# Substitutions in a nanobody against lipoate-protein ligase LplJ

The target was lipoate-protein ligase LplJ from Bacteroidales, possibly a single domain of it: MVSILNDSTDAYFNLAAEEYLLRSFGQDVFMLWQNEPSVVIGKHQNVWAEINPAFIQERDIKVVRRFSGGGAVYHDLGNLNFTFIESSRNADFDKYTSLMVDLLAEVGVPAEADSRRGLTVQGLKISGSAQCIHRGKCMYHATLLYKTNLQMLASALQGDLSDSSEWGVERRAAYVHSVRSPVTNITHYLPSALQLQDFKNIIISFLLKKKIVEGEYQFSPYDLQAINQLKEEKYATTQWNFQATAPK

The starting nanobody, numbered sequentially rather than by an antibody scheme, was: QVQLVETGGGLVQAGGSLRLSCAASGRILSRYDMAWFRQAPGTEREFVALISIDGRADYADSVKGRFVISRDNDKNMAYLQMNSLKSEDTAIYYCGAISPRFEPLRGNSKAYAYWGQGTQVTVSS

The predicted pose of the binder on its target:
Amino acid sequence: MVSILNDSTDAYFNLAAEEYLLRSFGQDVFMLWQNEPSVVIGKHQNVWAEINPAFIQERDIKVVRRFSGGGAVYHDLGNLNFTFIESSRNADFDKYTSLMVDLLAEVGVPAEADSRRGLTVQGLKISGSAQCIHRGKCMYHATLLYKTNLQMLASALQGDLSDSSEWGVERRAAYVHSVRSPVTNITHYLPSALQLQDFKNIIISFLLKKKIVEGEYQFSPYDLQAINQLKEEKYATTQWNFQATAPK
Amino acid sequence: QVQLVETGGGLVQAGGSLRLSCAASGRILSRYDMAWFRQAPGTEREFVALISIDGRADYADSVKGRFVISRDNDKNMAYLQMNSLKSEDTAIYYCGAISPRFEPLRGNSKAYAYWGQGTQVTVSS
């Protein structure tokens, strides 16, 4: 598959890019990307159950709803995100998890898969993932907690899970809610100092060695126009990001 | 960090007027739109009015033409002038602050960053 080293840190652009690559790009692709401080919620989540509105507004944290389901995550420039899009016939979600375990072992981090396609070190979560299938294509995407601000993560994701009159137990059961695990950063377990750019280079070299990626693709002017249009029409809107859609 | 304190509530006869005040701490009015909500017993908080940083006002249909929202950024104050009061206006009135980037969510009480403690308005018939 081709690799895209996406240097955008705009969460609205980056989530629009994922949908564009899934639905319109036509090639198998790996994308490496990061966001400035943001909360990324699953397609079917109630945002008000997941975020702290005061903290989000005080710290200018973006809120974006992704195309895939699952729980809420916090991103900043200490997270490293990656996305695999390929034919659903070739998709094996255990292979992506095993690939990440092997990668982290190469840098001396003894990661283990958990039952939710996440990764842990000594019982502390360092990665979460989500996936979807759309018209014969599969998107698998994950975040790595490399040097994430864990205090920001904890404060931003304090949603109203209390039994408030506005939500009641039965209404809360209609939406996907996050299951929180204790988290840590990959840098805490590195045997030697490693800058994030060097870690990115190790990821790309590993994927090239495994023959998973074959060359770098840069977004064309056509790609950028389509992504920015999708951003402005959907991913940057309050309608998409804040209006909950319960699963059927 | 931010505190909002409402004053000016009380008992008034139908057809009368009241003016509510919201005193903010800090520099909140330079960064936030200000709104009033109200809550009657057994109901959810209901949007009443919002005034944006640039002075544009927006009103719920039930109060349009009777209520006037205003702000004084130098005094860090927001106001709600309530005229031609009706018994159905009886409620606890809350001052709220919301970021301008959340303006389309102004009717959703959960989107608000800060709230005051509320002030009771009672309209007797």

All structures and changes in binding described here were computational predictions, and none was checked by measurement.

## Trial 1: R101K/K110Y

R101K/K110Y ranked far below the starting design, which remained the template, the best design so far. In CDR3, R101 had hydrogen-bonded to the backbone of target I56 and I61 and rested against D60, while K110 lay on target W48. Lysine cannot reproduce arginine's spread of hydrogen-bond donors, and tyrosine replaces a flexible, charged chain with a rigid ring. Either may have mattered, but the variant could not be placed reliably on the target.

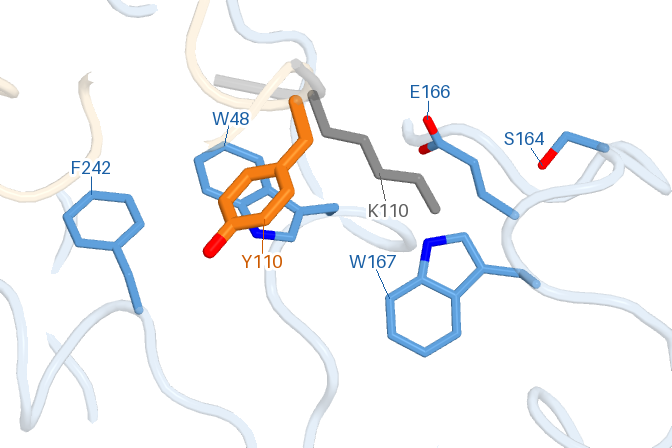
K110Y overlaid on the template's pose near target W48, W167 and F242, with the old side chain gray, the new one orange and target residues blue. Each close-up shows one of several predicted models, with close polar atoms joined by dashes; the discussion ignores those that don't recur across predictions.

## Trial 2: L105W/A113W

The predicted effect of L105W/A113W was strongly negative. L105 had sat against target W48, T238 and F242, and A113 against target A54 and Q57. No dependable binding mode emerged. One or both tryptophans may have been too bulky for these CDR3 sites.

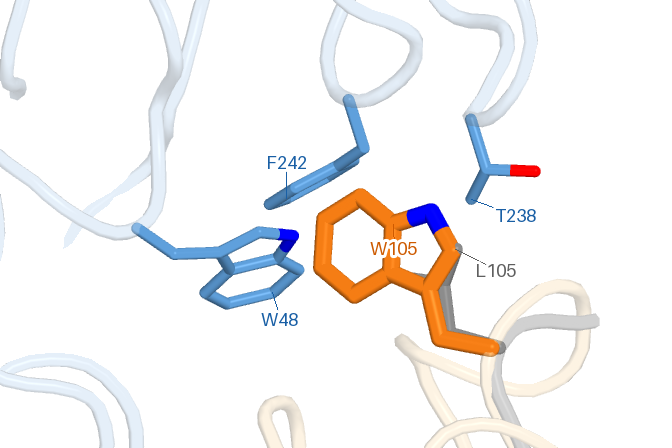
L105W overlaid on the template's pose beside target W48, T238 and F242.

## Trial 3: F102W

F102W ranked higher and became the template. The phenylalanine in CDR3 had touched target Q57 and F242; tryptophan kept both and also reached W48, P53 and I56. The larger ring probably covered this mostly nonpolar, helical surface more completely.

Polar contacts shifted too. Binder R101 gave up its backbone hydrogen bonds to target I56 and I61 and formed a salt bridge with target D60, while binder R31 lost its own bridge to that residue.

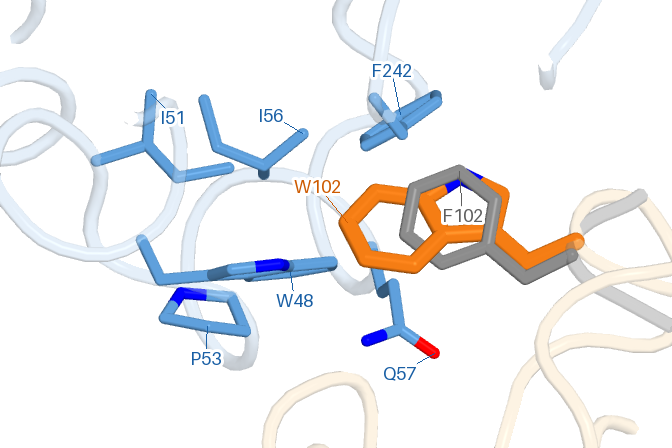
F102W among target W48, I51, P53, I56, Q57 and F242.

## Trial 4: R101S/W102N/A113E

Predicted affinity fell sharply with R101S/W102N/A113E, and the complex became uncertain. Serine could not maintain the salt bridge to target D60, asparagine lacked the broad ring that had covered the W48 and F242 patch, and glutamate put a charge where alanine had met target A54. Their separate costs could not be told apart.

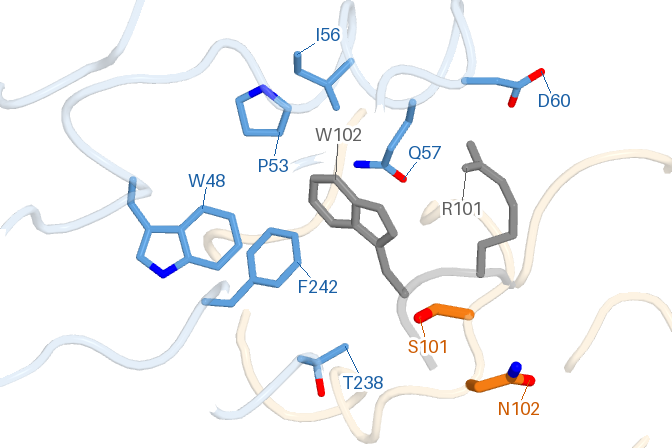
W102N and R101S overlaid on the template's pose near target W48, Q57, D60 and F242.

## Trial 5: S99R

On its own, S99R ranked far lower. S99 in CDR3 had nestled against target Q57 and hydrogen-bonded to it through the backbone. Arginine retains the same backbone atoms, yet no reliable pose was found. Its long, charged side chain probably did not fit so close to the target helix, despite the acidic residues nearby.

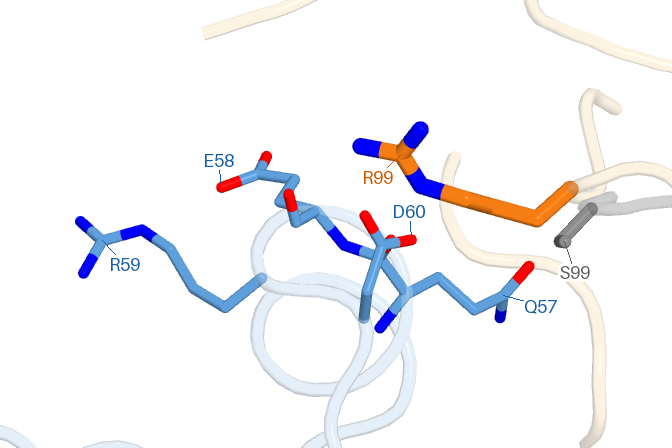
S99R overlaid on the template's pose beside target Q57, E58, R59 and D60.

## Trial 6: A111I

A111I also had a large negative predicted effect. This CDR3 alanine had touched target W48 while its backbone hydrogen-bonded to target Q57. With isoleucine, the binder's placement was unresolved. A branched side chain may have prevented the close approach that the hydrogen bond required, outweighing any extra nonpolar surface.

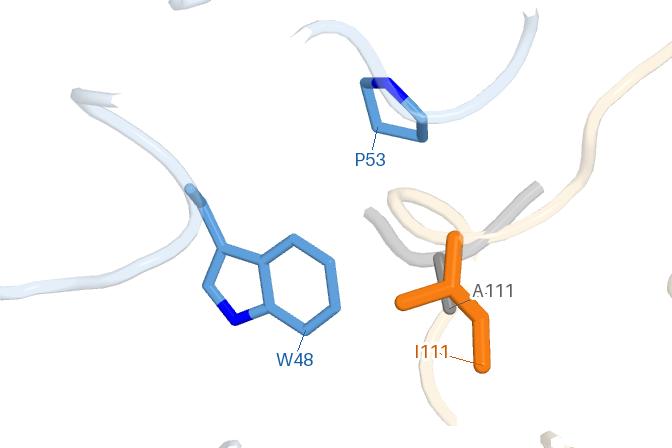
A111I beside target W48 and P53.

## Trial 7: R31N/R101D/P104L

The template ranked far above R31N/R101D/P104L, which yielded no trustworthy complex. R31 in CDR1 had hydrogen-bonded to the backbone of target E58, R101 had paired with target D60, and P104 had rested on target T238. Aspartate facing D60 would turn attraction into repulsion, although the shorter side chain at 31 or the loss of proline's rigidity could also have contributed.

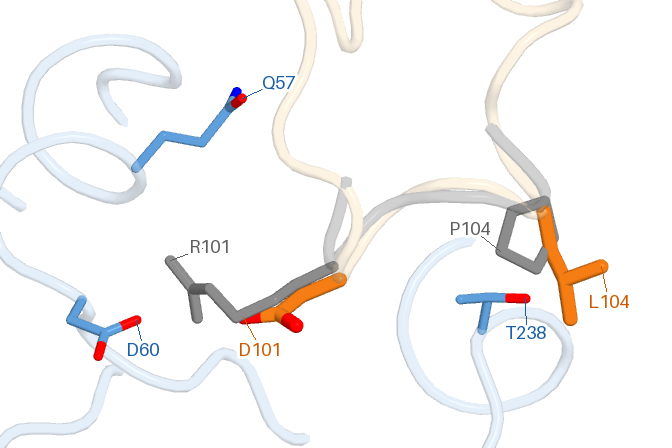
R101D and P104L near target Q57, D60 and T238.

## Trial 8: Y32T/L105Q/Y112Q

Y32T/L105Q/Y112Q came out much lower in the ranking. Binder Y32 had only grazed target Q57 and E58, and binder Y112 had only grazed target P53 and Q57, whereas L105 had lain against target W48 and F242. A polar amide seems a poor partner for those rings, but the tyrosines may also have supported the binder's loops. The model was too uncertain to decide.

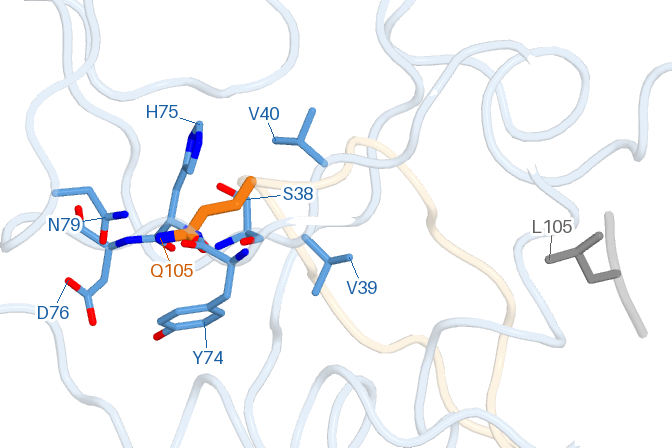
L105Q overlaid on the template's pose, with target residues including V39, V40, Y74 and H75.

## Trial 9: S99K/K110E

For S99K/K110E, predicted affinity was far lower and no clear pose remained. Lysine, like arginine earlier, put a long, positive side chain where serine had fitted against target Q57. K110 had lain along target W48 and W167, and glutamate there would bring a negative charge near target D163. Crowding and repulsion were both plausible causes.

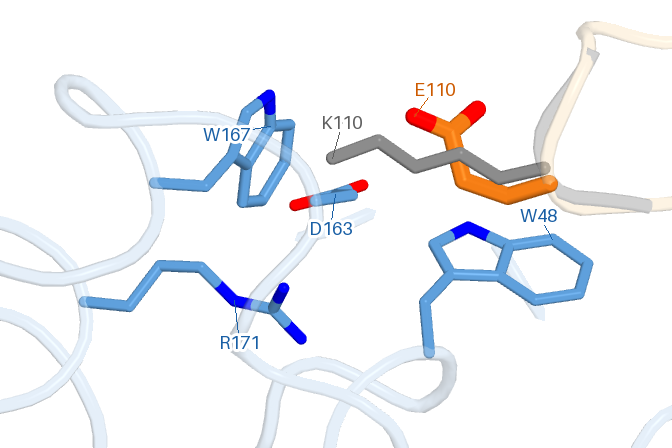
K110E overlaid on the template's pose near target W48, D163, W167 and R171.

## Trial 10: A111M/Y114N

A111M/Y114N ranked far lower, with no credible arrangement on the target. Methionine, though more flexible than isoleucine, again enlarged the small residue next to target W48. At the end of CDR3, Y114 had covered target A54 and E58 and hydrogen-bonded to E58, a combination that the shorter asparagine was unlikely to match.

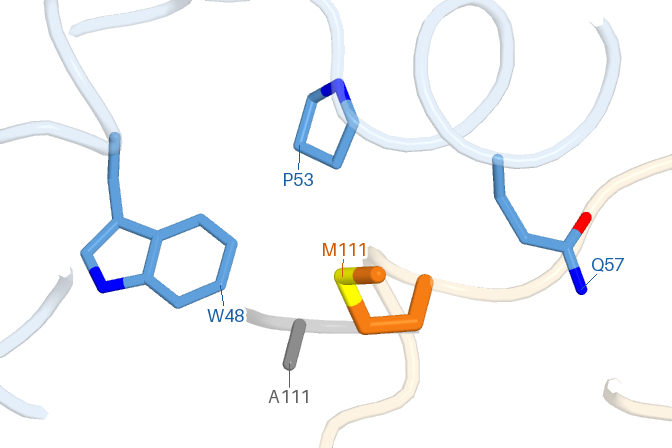
A111M near target W48, P53 and Q57.

## Trial 11: Y32W/P104E

The predicted effect of Y32W/P104E was positive, and both substitutions entered the template. In CDR1, tryptophan lay against target Q57 and E58, which tyrosine had merely brushed. In CDR3, glutamate preserved proline's contact with target T238 and added a hydrogen bond, for which threonine's hydroxyl is a natural partner. Binder R31 lost its hydrogen bond to the backbone of target E58. The new contacts apparently outweighed that loss, but neither substitution was tried alone.

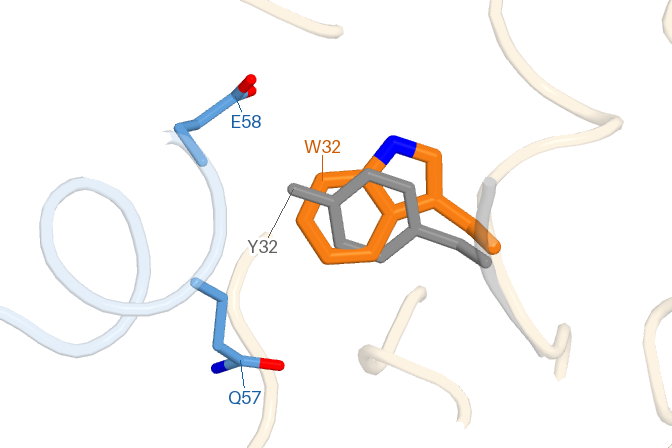
Y32W beside target Q57 and E58.

## Trial 12: L105F/Y114Q

L105F/Y114Q ranked well below the new template, by a large margin. Phenylalanine met the same target residues as leucine: W48, T238 and F242. Glutamine, however, made no lasting contact, giving up tyrosine's packing on target A54 and E58 and its hydrogen bond to E58. Binder R101 also came away from target D60, and binder A113 from target A54. These losses pointed toward Y114Q, although the larger ring at 105 could have shifted the loop as well.

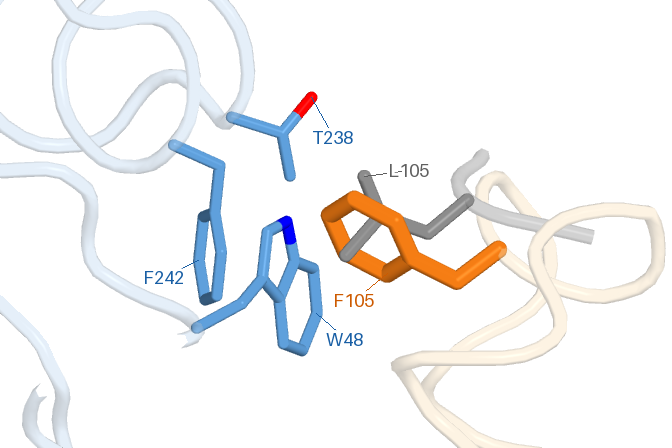
L105F beside target W48, T238 and F242.

## Trial 13: L29F/A57T/D58Y

Predicted affinity was essentially unchanged by L29F/A57T/D58Y, so the template was kept. Binder position 29 in CDR1 and positions 57 and 58 in CDR2 had no persistent contact with the target before or after. That probably explained why added bulk and a lost charge made so little difference.

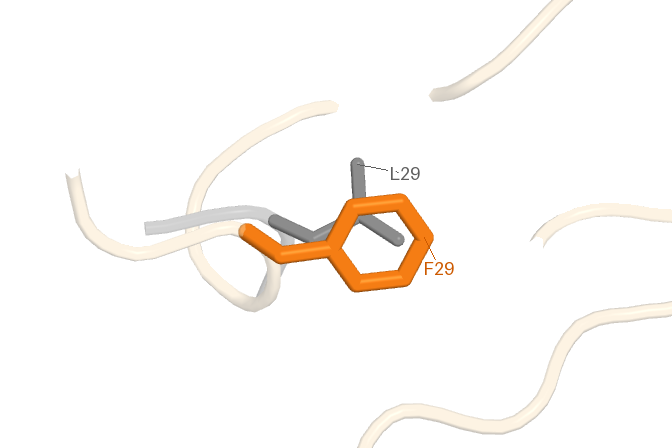
L29F, with no target residue close enough to be drawn.

## Trial 14: L105N/N108Y/A113L

A steep drop in rank followed L105N/N108Y/A113L, and the binding mode could not be established. Asparagine replaced the leucine lying against target W48, T238 and F242 with a small polar group. Tyrosine enlarged a CDR3 residue that had only skimmed target W48, and leucine enlarged the alanine facing target A54. Lost nonpolar contact, crowding or both may have been responsible.

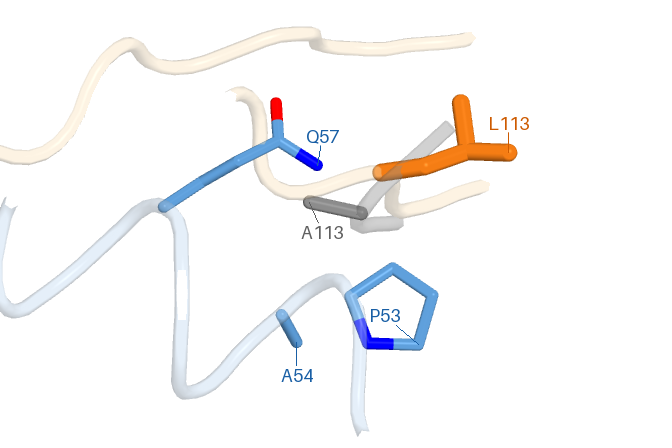
A113L overlaid on the template's pose beside target P53, A54 and Q57.

## Trial 15: I28T/A57T/E103R

I28T/A57T/E103R ranked higher, and all three substitutions were kept. None of these binder positions, in CDR1, CDR2 and CDR3 respectively, touched the target consistently before or after, so their contacts did not explain the gain. Reversing the charge at 103 might have suited the target's acidic residues at a distance, but that idea was not tested separately.

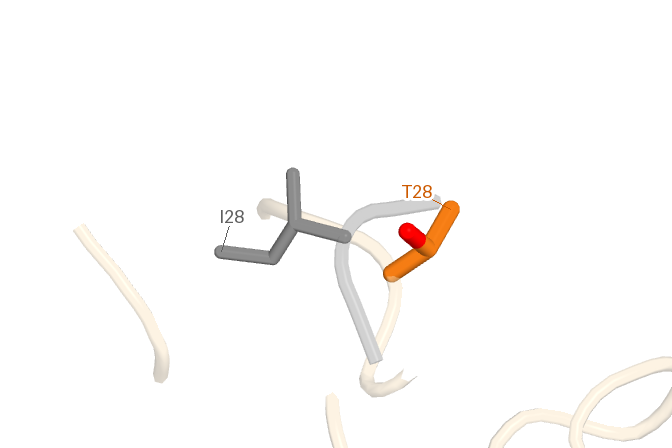
I28T, with no target residue near enough to be shown.

## The final design

The best design overall carried I28T/Y32W/A57T/F102W/E103R/P104E and ranked far above the start, with a confidently predicted interface.

Its sequence was: QVQLVETGGGLVQAGGSLRLSCAASGRTLSRWDMAWFRQAPGTEREFVALISIDGRTDYADSVKGRFVISRDNDKNMAYLQMNSLKSEDTAIYYCGAISPRWRELRGNSKAYAYWGQGTQVTVSS

In this model, binder R27 formed a salt bridge with target E58, and binder K110 formed one with target D163. Binder R31 hydrogen-bonded to the backbone of target Q57, while R101 rested against target D60 without its earlier salt bridge.

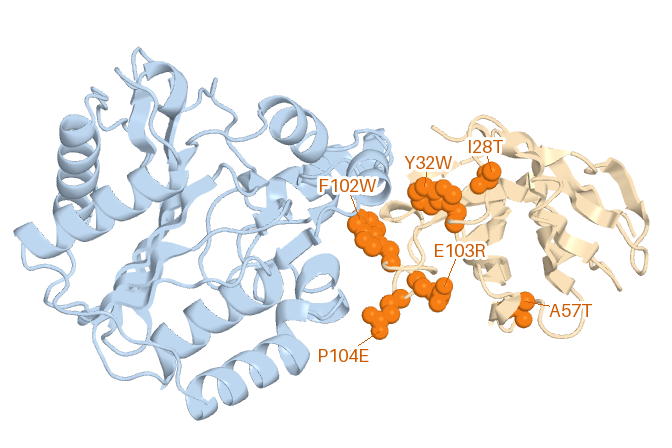
The whole final complex, with the target pale blue, the binder pale orange and side chains that differ from the start as orange spheres.

## What this target wants from a binder

The predictions favored a CDR3-led interface with a large aromatic at binder position 102, spanning target W48, P53, I56, Q57 and F242. Tryptophan there was the only gain isolated by a single substitution. Beside it, the best models kept a medium-sized nonpolar leucine at 105.

Small residues were favored at binder positions 99 and 111, whose backbones hydrogen-bonded to target Q57. Enlarging either was enough for a large predicted loss. Alanine also appeared preferable at 113, facing target A54, though its replacements always came with other changes.

Around this core, the models favored tyrosine at 114 against target A54 and E58, and, as a pair, tryptophan at 32 against Q57 and E58 with glutamate at 104 hydrogen-bonding to T238. They retained positive side chains at 27, 101 and 110, near target E58, D60 and D163.

The predictions argued most directly against bulk at 99 and 111. Less directly, from combined substitutions, they argued against polar residues at 102 and 105, acidic residues at 101 and 110, and removing the ring at 114.